# Editing a minibinder against a mycobacterial SnoaL-like protein

An alanine set between two aspartates on a loop marked the binding site of this target, a SnoaL-like domain-containing protein from Mycobacteriaceae. All structures and binding outcomes described here were computed, not measured at the bench.

Target sequence: MNKNMHMVNTDPVAADAALAVWLEMWNTDNEIARRICSDDFRIHFLISDADGSNPGDDVLGAESFARFLDRYREQHPDVVFTEFTRAVDGAHGRILWNMQDGDVSAGGIDVFDFTVDGLIREVWSVNGTRAHVT

Starting minibinder, 93 residues: PSEEEKERDLAELMKDAEEIFAEHKQNLDEVKRELSKEEAKPVREKLYDELMERLMKKVDEFAKRHGLSEKEVRQLVKRMYFEFHGGIFFNPR

Computed backbone of the complex, before any changes:
């Protein structure tokens, strides 16, 4: 195998399967993180919190992310994320998602890098202030 | 209070909240420009406390006038943060 050609293209079925449960993980079941996220998993939120902190910066690996999700759900017990669209292309993927929390709605975009085995290794997340519409 | 009064009072509250968040953003931007990360942290924490104090004074007055529950108050504050900070809280205080 050429050094840089080896498995650059993640198995698209495995990667899509991981994305298929990504929002379920956020909504209800942080144990999914232990199944679909790599041991070196990182996540980047591109908006600072109101206190200037950068949520997610200290997350490293699936266990740390599962604990982050517990804290998130504790603080946002009524949030529901739904998928608008998703796609996988090689070692990369993205989800357009919508969020509902009471009468608040919005849309966002998560972009993903995968391991060769189809685990999610790195995520960049950005939110807007309007839901995606057809 | 009538439903029309509630809607007018809510619009005024949202306008006030927008101004409070705009001032907060200016203060945070100034801190980022002028202080090191170590110097900035306690100042940012104080600015956040001041933001919440100013915001909650107005929210609590509205909530008392219109009989909002604690859940409704939390939801209203989340709406303000979302609309005027520009995003979804991932690690709120």
């Amino acid at each position: 195998m050429n050094k840089n050609m080896h498995m650059v293209n993640t198995d698209p079925v495995a990667a899509d399967a991981a994305l298929a449960v990504w929002l379920e993980m956020w909504n209800t079941d942080n144990e999914i993180a232990r199944r679909i996220c790599s041991d070196d998993f990182r996540i980047h939120f591109l908006i600072s919190d109101a206190d200037g902190s950068n949520p997610g910066d200290d997350v490293l690996g699936a266990e740390s992310f599962a604990r982050f999700l517990d804290r998130y759900r504790e603080q946002h017990p009524d949030v529901v994320f739904t998928e608008f669209t998703r796609a996988v292309d090689g070692a990369h993927g993205r989800i357009l998602w919508n969020m509902q929390d009471g009468d608040v709605s919005a849309g966002g975009i998560d972009v993903f890098d995968f391991t060769v085995d189809g685990l999610i290794r790195e995520v960049w997340s950005v939110n807007g202030t309007r839901a995606h519409v057809t | 209070p009538s439903e029309e009064e509630k809607e007018r009072d809510l619009a005024e509250l949202m306008k006030d909240a927008e101004e409070i968040f705009a001032e907060h953003k200016q203060n945070l931007d100034e801190v980022k420009r002028e202080l090191s990360k170590e110097e900035a942290k306690p100042v940012r924490e104080k600015l956040y406390d001041e933001l919440m104090e100013r915001l909650m004074k107005k929210v609590d007055e509205f909530a008392k006038r219109h009989g909002l529950s604690e859940k409704e108050v939390r939801q209203l504050v989340k709406r303000m943060y979302f609309e005027f900070h520009g995003g979804i809280f991932f690690n709120p205080r």

In the starting model, all three binder helices met the target loop carrying Asp49, Ala50 and Asp51. Helix 3 also reached target His76, Asp101 and Val104, while the binder's C-terminal loop lay against target Tyr72, Trp97 and Met99. Each trial edited the best design so far, called the parent, and was compared with it.

1. Tyr48Asn + Lys78Gly gave a far poorer predicted binder. In the parent, Tyr48 of helix 2 rested on target Ala50 and Asp51, while Lys78 of helix 3 formed a salt bridge with target Asp101 and hydrogen bonds to His76 and the Gln75 backbone. The variant could not be placed reliably. Losing either the ring or the charged amine could have been responsible.

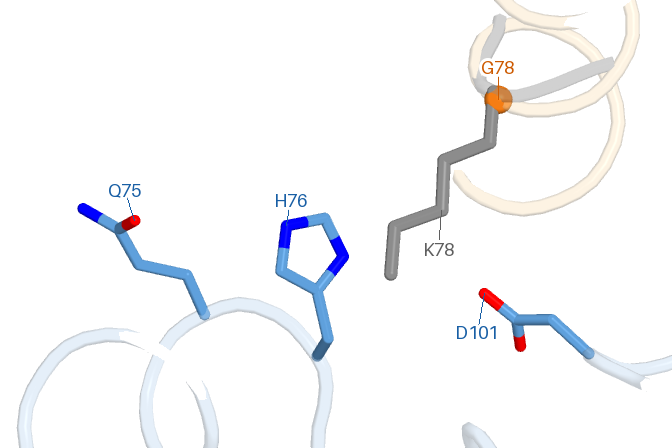
Lys78Gly overlaid on the parent's pose, with the old side chain gray, the new residue orange, and target Gln75, His76 and Asp101 blue. These views use one predicted model apiece and draw its polar contacts as dashes; a bond that most other predictions lack is treated as absent in the text.

2. Gln75Arg left the modelled interaction about the same, and the parent was retained. The binder's glutamine, on helix 3, had lain against target Asp101 and hydrogen-bonded to its backbone, whereas arginine only grazed Gly102. The salt bridge from binder Lys71 to target Asp78 also disappeared, suggesting that these contacts were dispensable here.

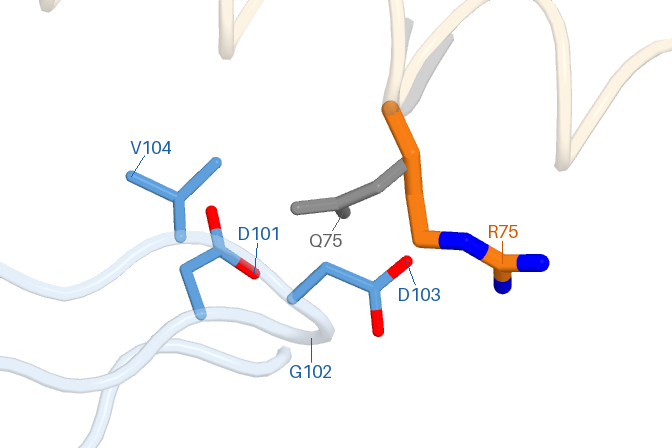
Gln75Arg beside target Asp101, Gly102, Asp103 and Val104.

3. His24Ile + Arg44Ser underperformed the parent in silico. Binder His24 on helix 1 and Arg44 on helix 2 had hydrogen-bonded to the target backbone at Ala50 and Asp51, respectively. No dependable pose emerged, but isoleucine's side chain cannot form such a bond and serine's is probably too short to reach.

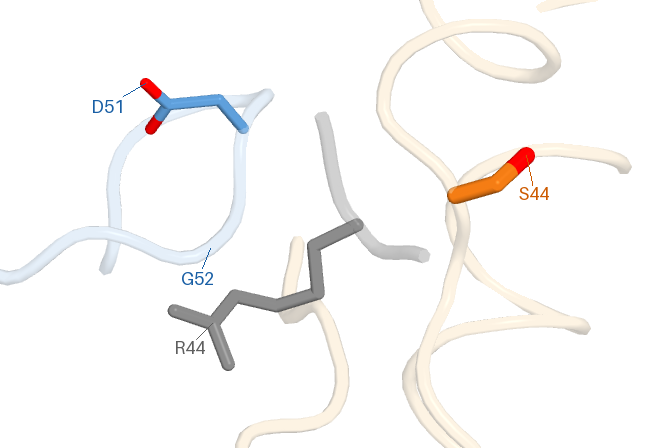
Arg44Ser overlaid on the parent's pose, near target Asp51 and Gly52.

4. With His85Arg, the modelled interaction got weaker. The binder's histidine, at the end of helix 3, had hydrogen-bonded to the backbone of target Ser48 and leaned on Asp49 and Ala50. The variant's placement was uncertain. Although arginine would complement this acidic loop in charge, the fit of a compact ring may have mattered more.

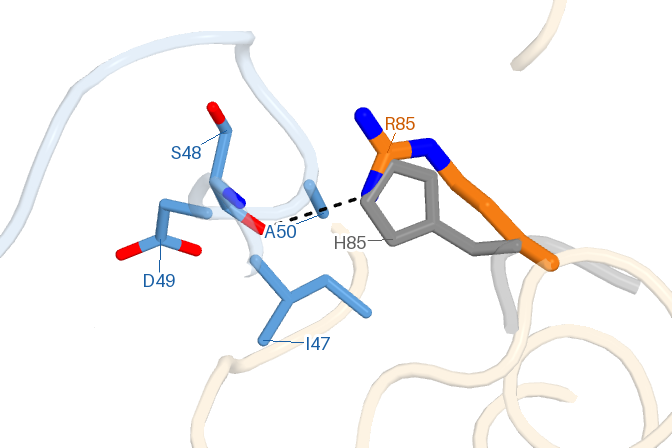
His85Arg with target Ile47, Ser48, Asp49 and Ala50.

5. Phe89Gly + Phe90Tyr weakened the modelled interaction greatly. In the binder's terminal loop, the Phe89 backbone had bonded to target His76, and Phe90 had pressed against Tyr72. The variant found no convincing pose. Glycine may have loosened the loop, or the added hydroxyl may have been awkward to bury.

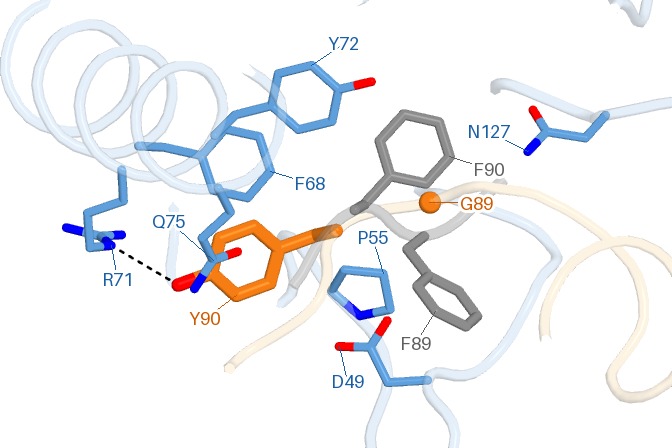
Phe89Gly + Phe90Tyr among target residues including Asp49, Pro55, Phe68 and Tyr72.

6. Lys78Gly + Phe90Tyr produced a much poorer predicted binder. It removed the lysine's links to target Gln75, His76 and Asp101 and altered the ring facing Tyr72, leaving no trustworthy pose. Both edits had now appeared twice in large setbacks, but never alone, so their separate costs remained unknown.

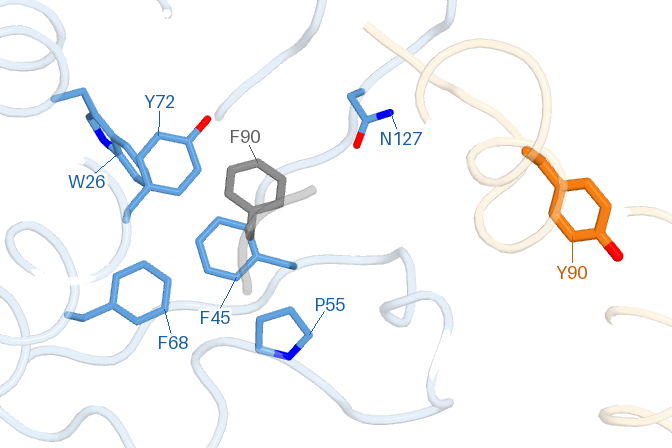
Phe90Tyr overlaid on the parent's pose, near target Trp26, Phe45, Phe68 and Tyr72.

7. Pro92Leu far outperformed the parent in silico and was carried forward. In the terminal loop, proline had only brushed target Asp49, and leucine only brushed target Gln75, so local contacts did not explain the gain. Elsewhere, new hydrogen bonds joined binder Arg74 to the target Gln75 backbone, binder Gln75 to target Asp103, and the binder Phe89 backbone to target Asp49, although some other contacts were lost. Lifting proline's backbone constraint plausibly let the loop settle differently.

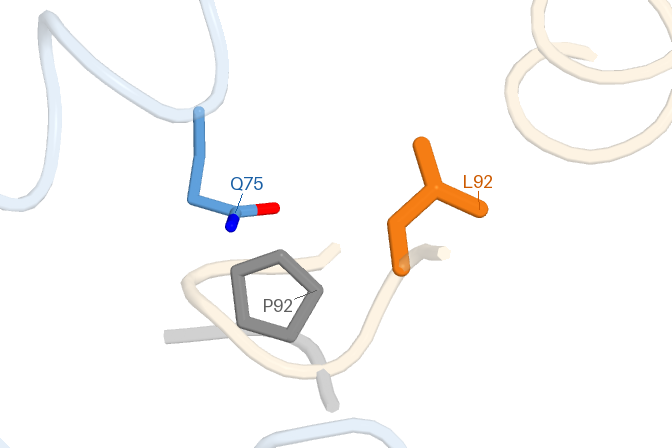
Pro92Leu beside target Gln75, with the old binder overlaid on the new pose.

8. Tyr48Leu + Phe89Asn made the modelled interaction far weaker. In the new parent, binder Phe89 nestled among target Phe45, Ile47, Asp49, Pro55, Phe68 and Tyr72, and binder Tyr48 still covered target Ala50 and Asp51. The variant could not be positioned with confidence. A small polar amide seemed ill suited to that largely hydrophobic pocket, though losing the tyrosine may also have hurt.

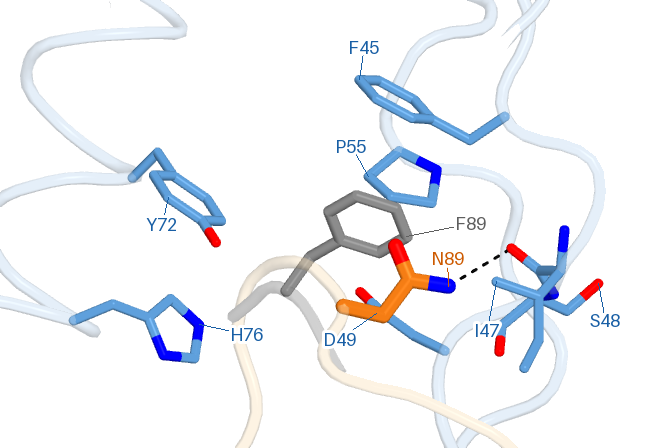
Phe89Asn with target residues including Phe45, Ile47, Pro55 and Tyr72.

9. Glu45Arg + Phe90Trp underperformed by a wide margin in silico. On helix 2, arginine gained a salt bridge to target Asp51 where glutamate had made no lasting contact. Tryptophan, however, lay on target His76 instead of the Pro55, Phe68, Arg71 and Tyr72 patch that phenylalanine had covered, and binder Phe89 lost its hold on target Ile47. The larger ring may have disturbed the loop more than the salt bridge could repay.

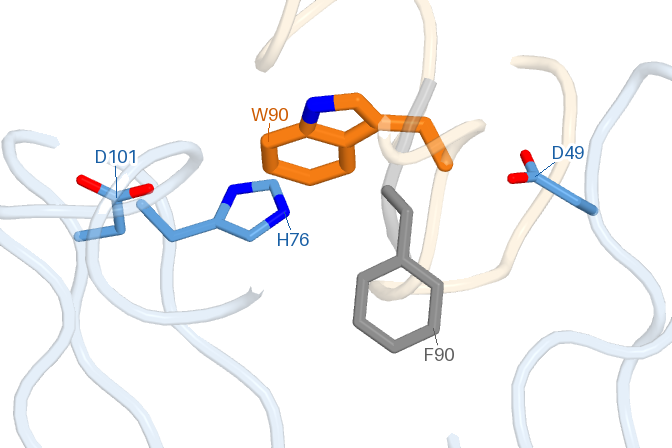
Phe90Trp near target Asp49, His76 and Asp101, with the old binder overlaid on the new pose.

10. Phe82Asn + Ile88Val was a poorer predicted binder. On helix 3, asparagine kept phenylalanine's contact with target Val104 but not with Met99. In the loop, valine touched target Asn127, whereas isoleucine's backbone had bonded to His76. Binder Lys78 also lost its hydrogen bond to that histidine. Both edits removed nonpolar surface, a possible cause of the decline.

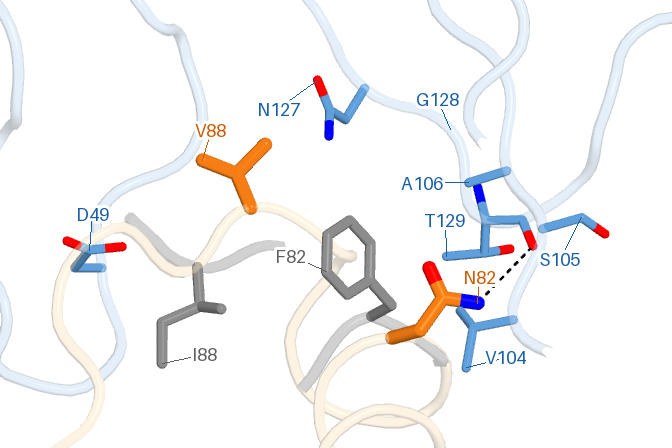
Phe82Asn + Ile88Val near target Val104, Ala106, Asn127 and Thr129.

11. After Phe89Ser + Phe90Arg, the modelled interaction was much weaker. Binder Ser89 kept a backbone bond to target His76 but none of the ring's pocket contacts. Binder Arg90 lay along target Phe45 and Pro55, giving up Phe68, Arg71 and Tyr72. The surviving backbone bonds apparently could not make up for the lost aromatic packing.

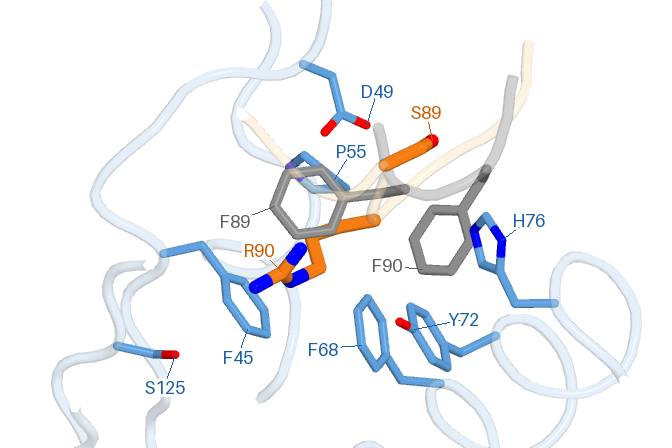
Phe89Ser + Phe90Arg near target Phe45, Pro55, Phe68 and Tyr72, with the old binder overlaid on the new pose.

12. Met80Ile + Tyr81Phe gave a better predicted binder, and both helix 3 edits joined the parent. Position 80 had no stable target contact before or after, and either ring at 81 rested on target Ala50. Nearby, binder Phe82 exchanged target Met99 for Ala106 and Thr129, and binder Ile88 reached the target's own Phe81. The benefit may have come from reseating the helix, but neither edit could be credited alone.

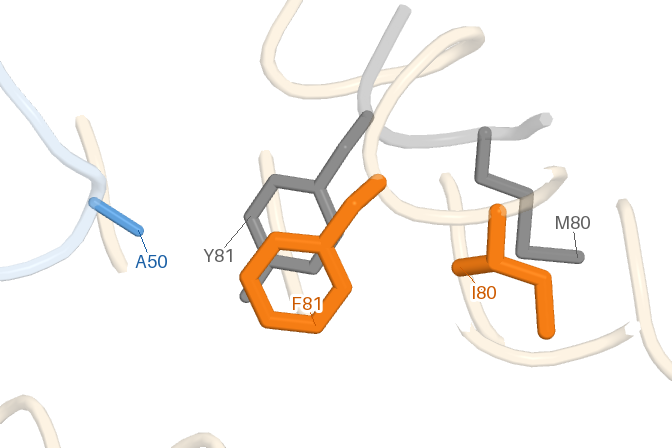
Met80Ile + Tyr81Phe with target Ala50.

13. His85Asn + Phe90Tyr underperformed in silico. Asparagine preserved the hydrogen bond to the target Ser48 backbone and the contact with Ala50, but no longer covered Asp49. Binder Phe90 by now lay against target His76, and tyrosine did likewise. The backbone bond from binder Ile88 to target Asn127 was also lost. Thinner packing at 85 was a plausible cause, though the hydroxyl at 90 could not be ruled out.

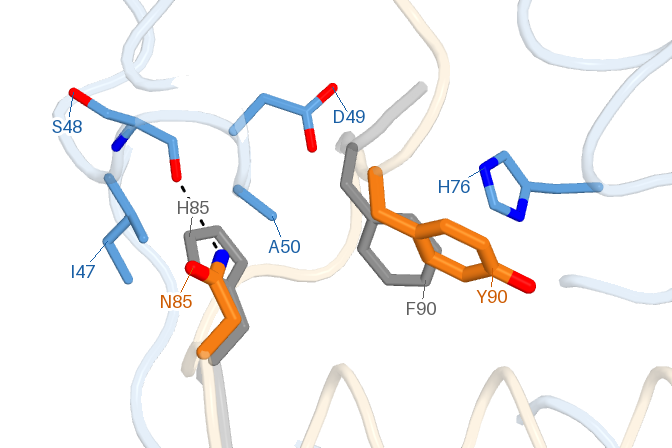
His85Asn + Phe90Tyr with target Ser48, Asp49, Ala50 and His76.

14. With Phe82Leu + Asn91Phe, the modelled interaction got stronger, and this design became the parent. Leucine kept contact with target Ala106 and Thr129 while releasing Val104. In the loop, Phe91 retained the backbone bond to target Asp49 and added packing against Phe68, Arg71, Tyr72 and Gln75. Binder Arg74 also gained contact with target Pro77 and a salt bridge to Asp78. Covering the aromatic patch looked the likeliest benefit, although the edits were not separated.

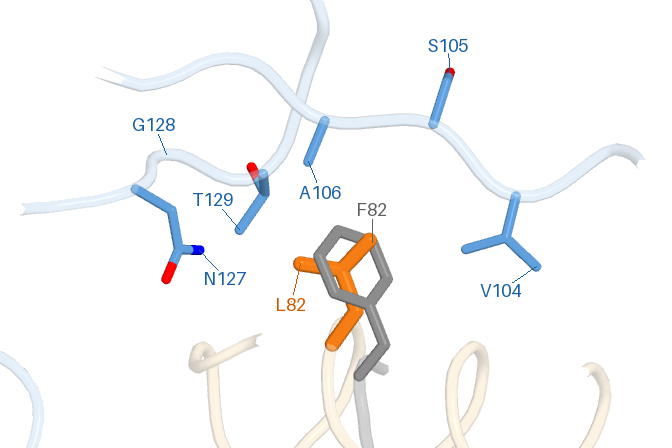
Phe82Leu near target Val104, Ser105, Ala106 and Thr129.

15. Arg74Lys yielded a poorer predicted binder. The helix 3 arginine had lain on target Pro77 and paired with Asp78, whereas lysine made no persistent contact. Binder Lys71 took over the salt bridge, evidently without making up the difference. Since the charge was unchanged, arginine's reach and flat guanidinium group probably mattered.

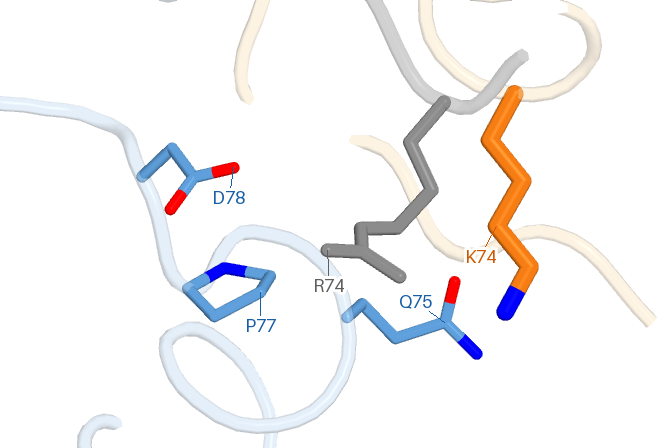
Arg74Lys beside target Gln75, Pro77 and Asp78.

16. Leu28Lys + His85Lys heavily underperformed the parent in silico. On helix 1, position 28 lost only a glancing touch on target Ala50, and binder Lys85 reproduced histidine's contacts with target Ser48, Asp49 and Ala50. The contacts did not explain so large a drop. The added charges may have unsettled the binder's own packing.

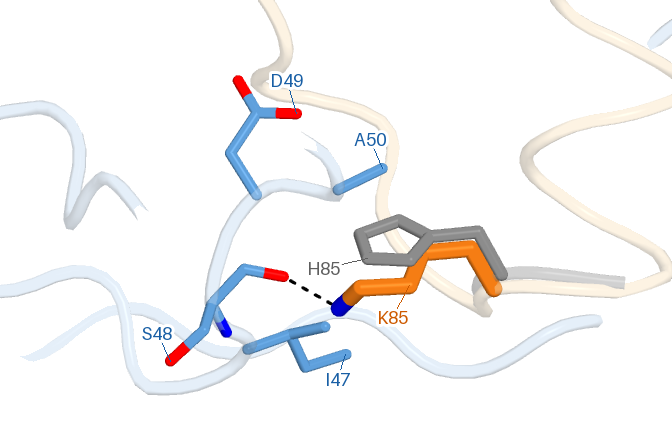
His85Lys with target Ile47, Ser48, Asp49 and Ala50.

17. Leu51Tyr left the modelled interaction far weaker. Both side chains, on helix 2, merely skimmed target Ala50, but binder His85 lost its hydrogen bond to the target Ser48 backbone and its contact with Asp49. The bulkier tyrosine may have crowded its neighbours and shifted that histidine.

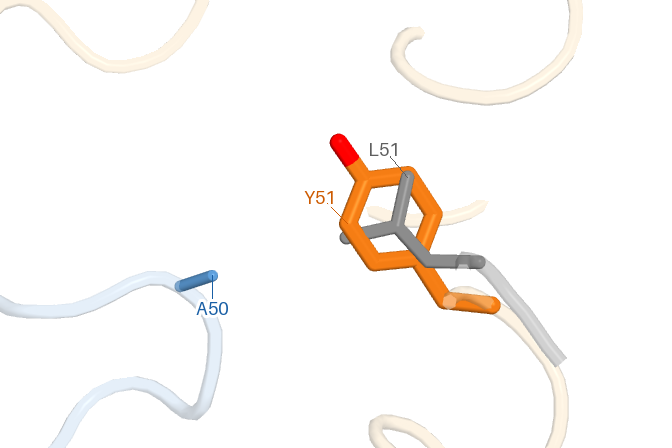
Leu51Tyr beside target Ala50.

The best design came from trial 14 and carried Met80Ile + Tyr81Phe + Phe82Leu + Asn91Phe + Pro92Leu. It was a far better predicted binder than the start, with a confidently modelled interface.

Final sequence: PSEEEKERDLAELMKDAEEIFAEHKQNLDEVKRELSKEEAKPVREKLYDELMERLMKKVDEFAKRHGLSEKEVRQLVKRIFLEFHGGIFFFLR

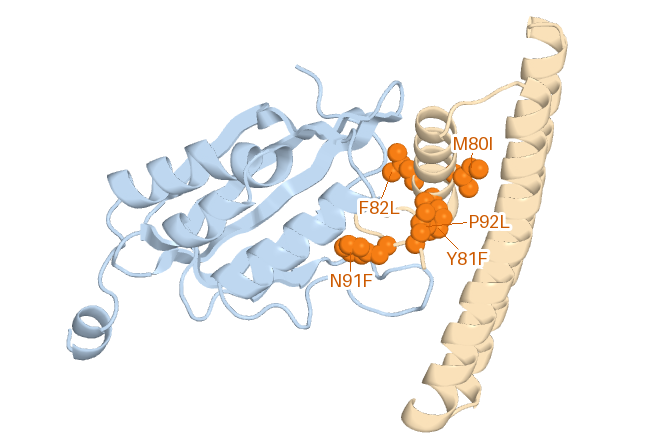
The final complex, with the target pale blue, the binder pale orange, and side chains that differ from the start as orange spheres.

The predictions favored a hydrophobic terminal loop spread over the target's aromatic residues. In the final model, binder Phe89 sat among target Trp26, Phe45, Tyr72, Phe81 and Trp97, binder Phe91 covered target Phe68 and Tyr72, and binder Ile88 met target Trp97 and Met99. Phenylalanine remained at binder position 90, against target His76, and leucine was strongly preferred to proline at 92.

Around that core, they favored polar anchors of the right shape: binder His85 at the target Ser48 backbone, binder Arg74 at target Asp78 and, on evidence from paired edits only, binder Lys78 at target Asp101. Binder His24, Arg44, Tyr48 and Phe81 held the target's Ala50 and Asp51, and a nonpolar leucine sufficed at 82.

Single edits argued against arginine at binder position 85, lysine at 74 and tyrosine at 51. Paired edits cautioned, less directly, against small or polar residues at 89, replacing Phe90, and trimming the side chains at 44, 48 or 78. Although the site was acidic, no trial that added positive charge improved predicted binding.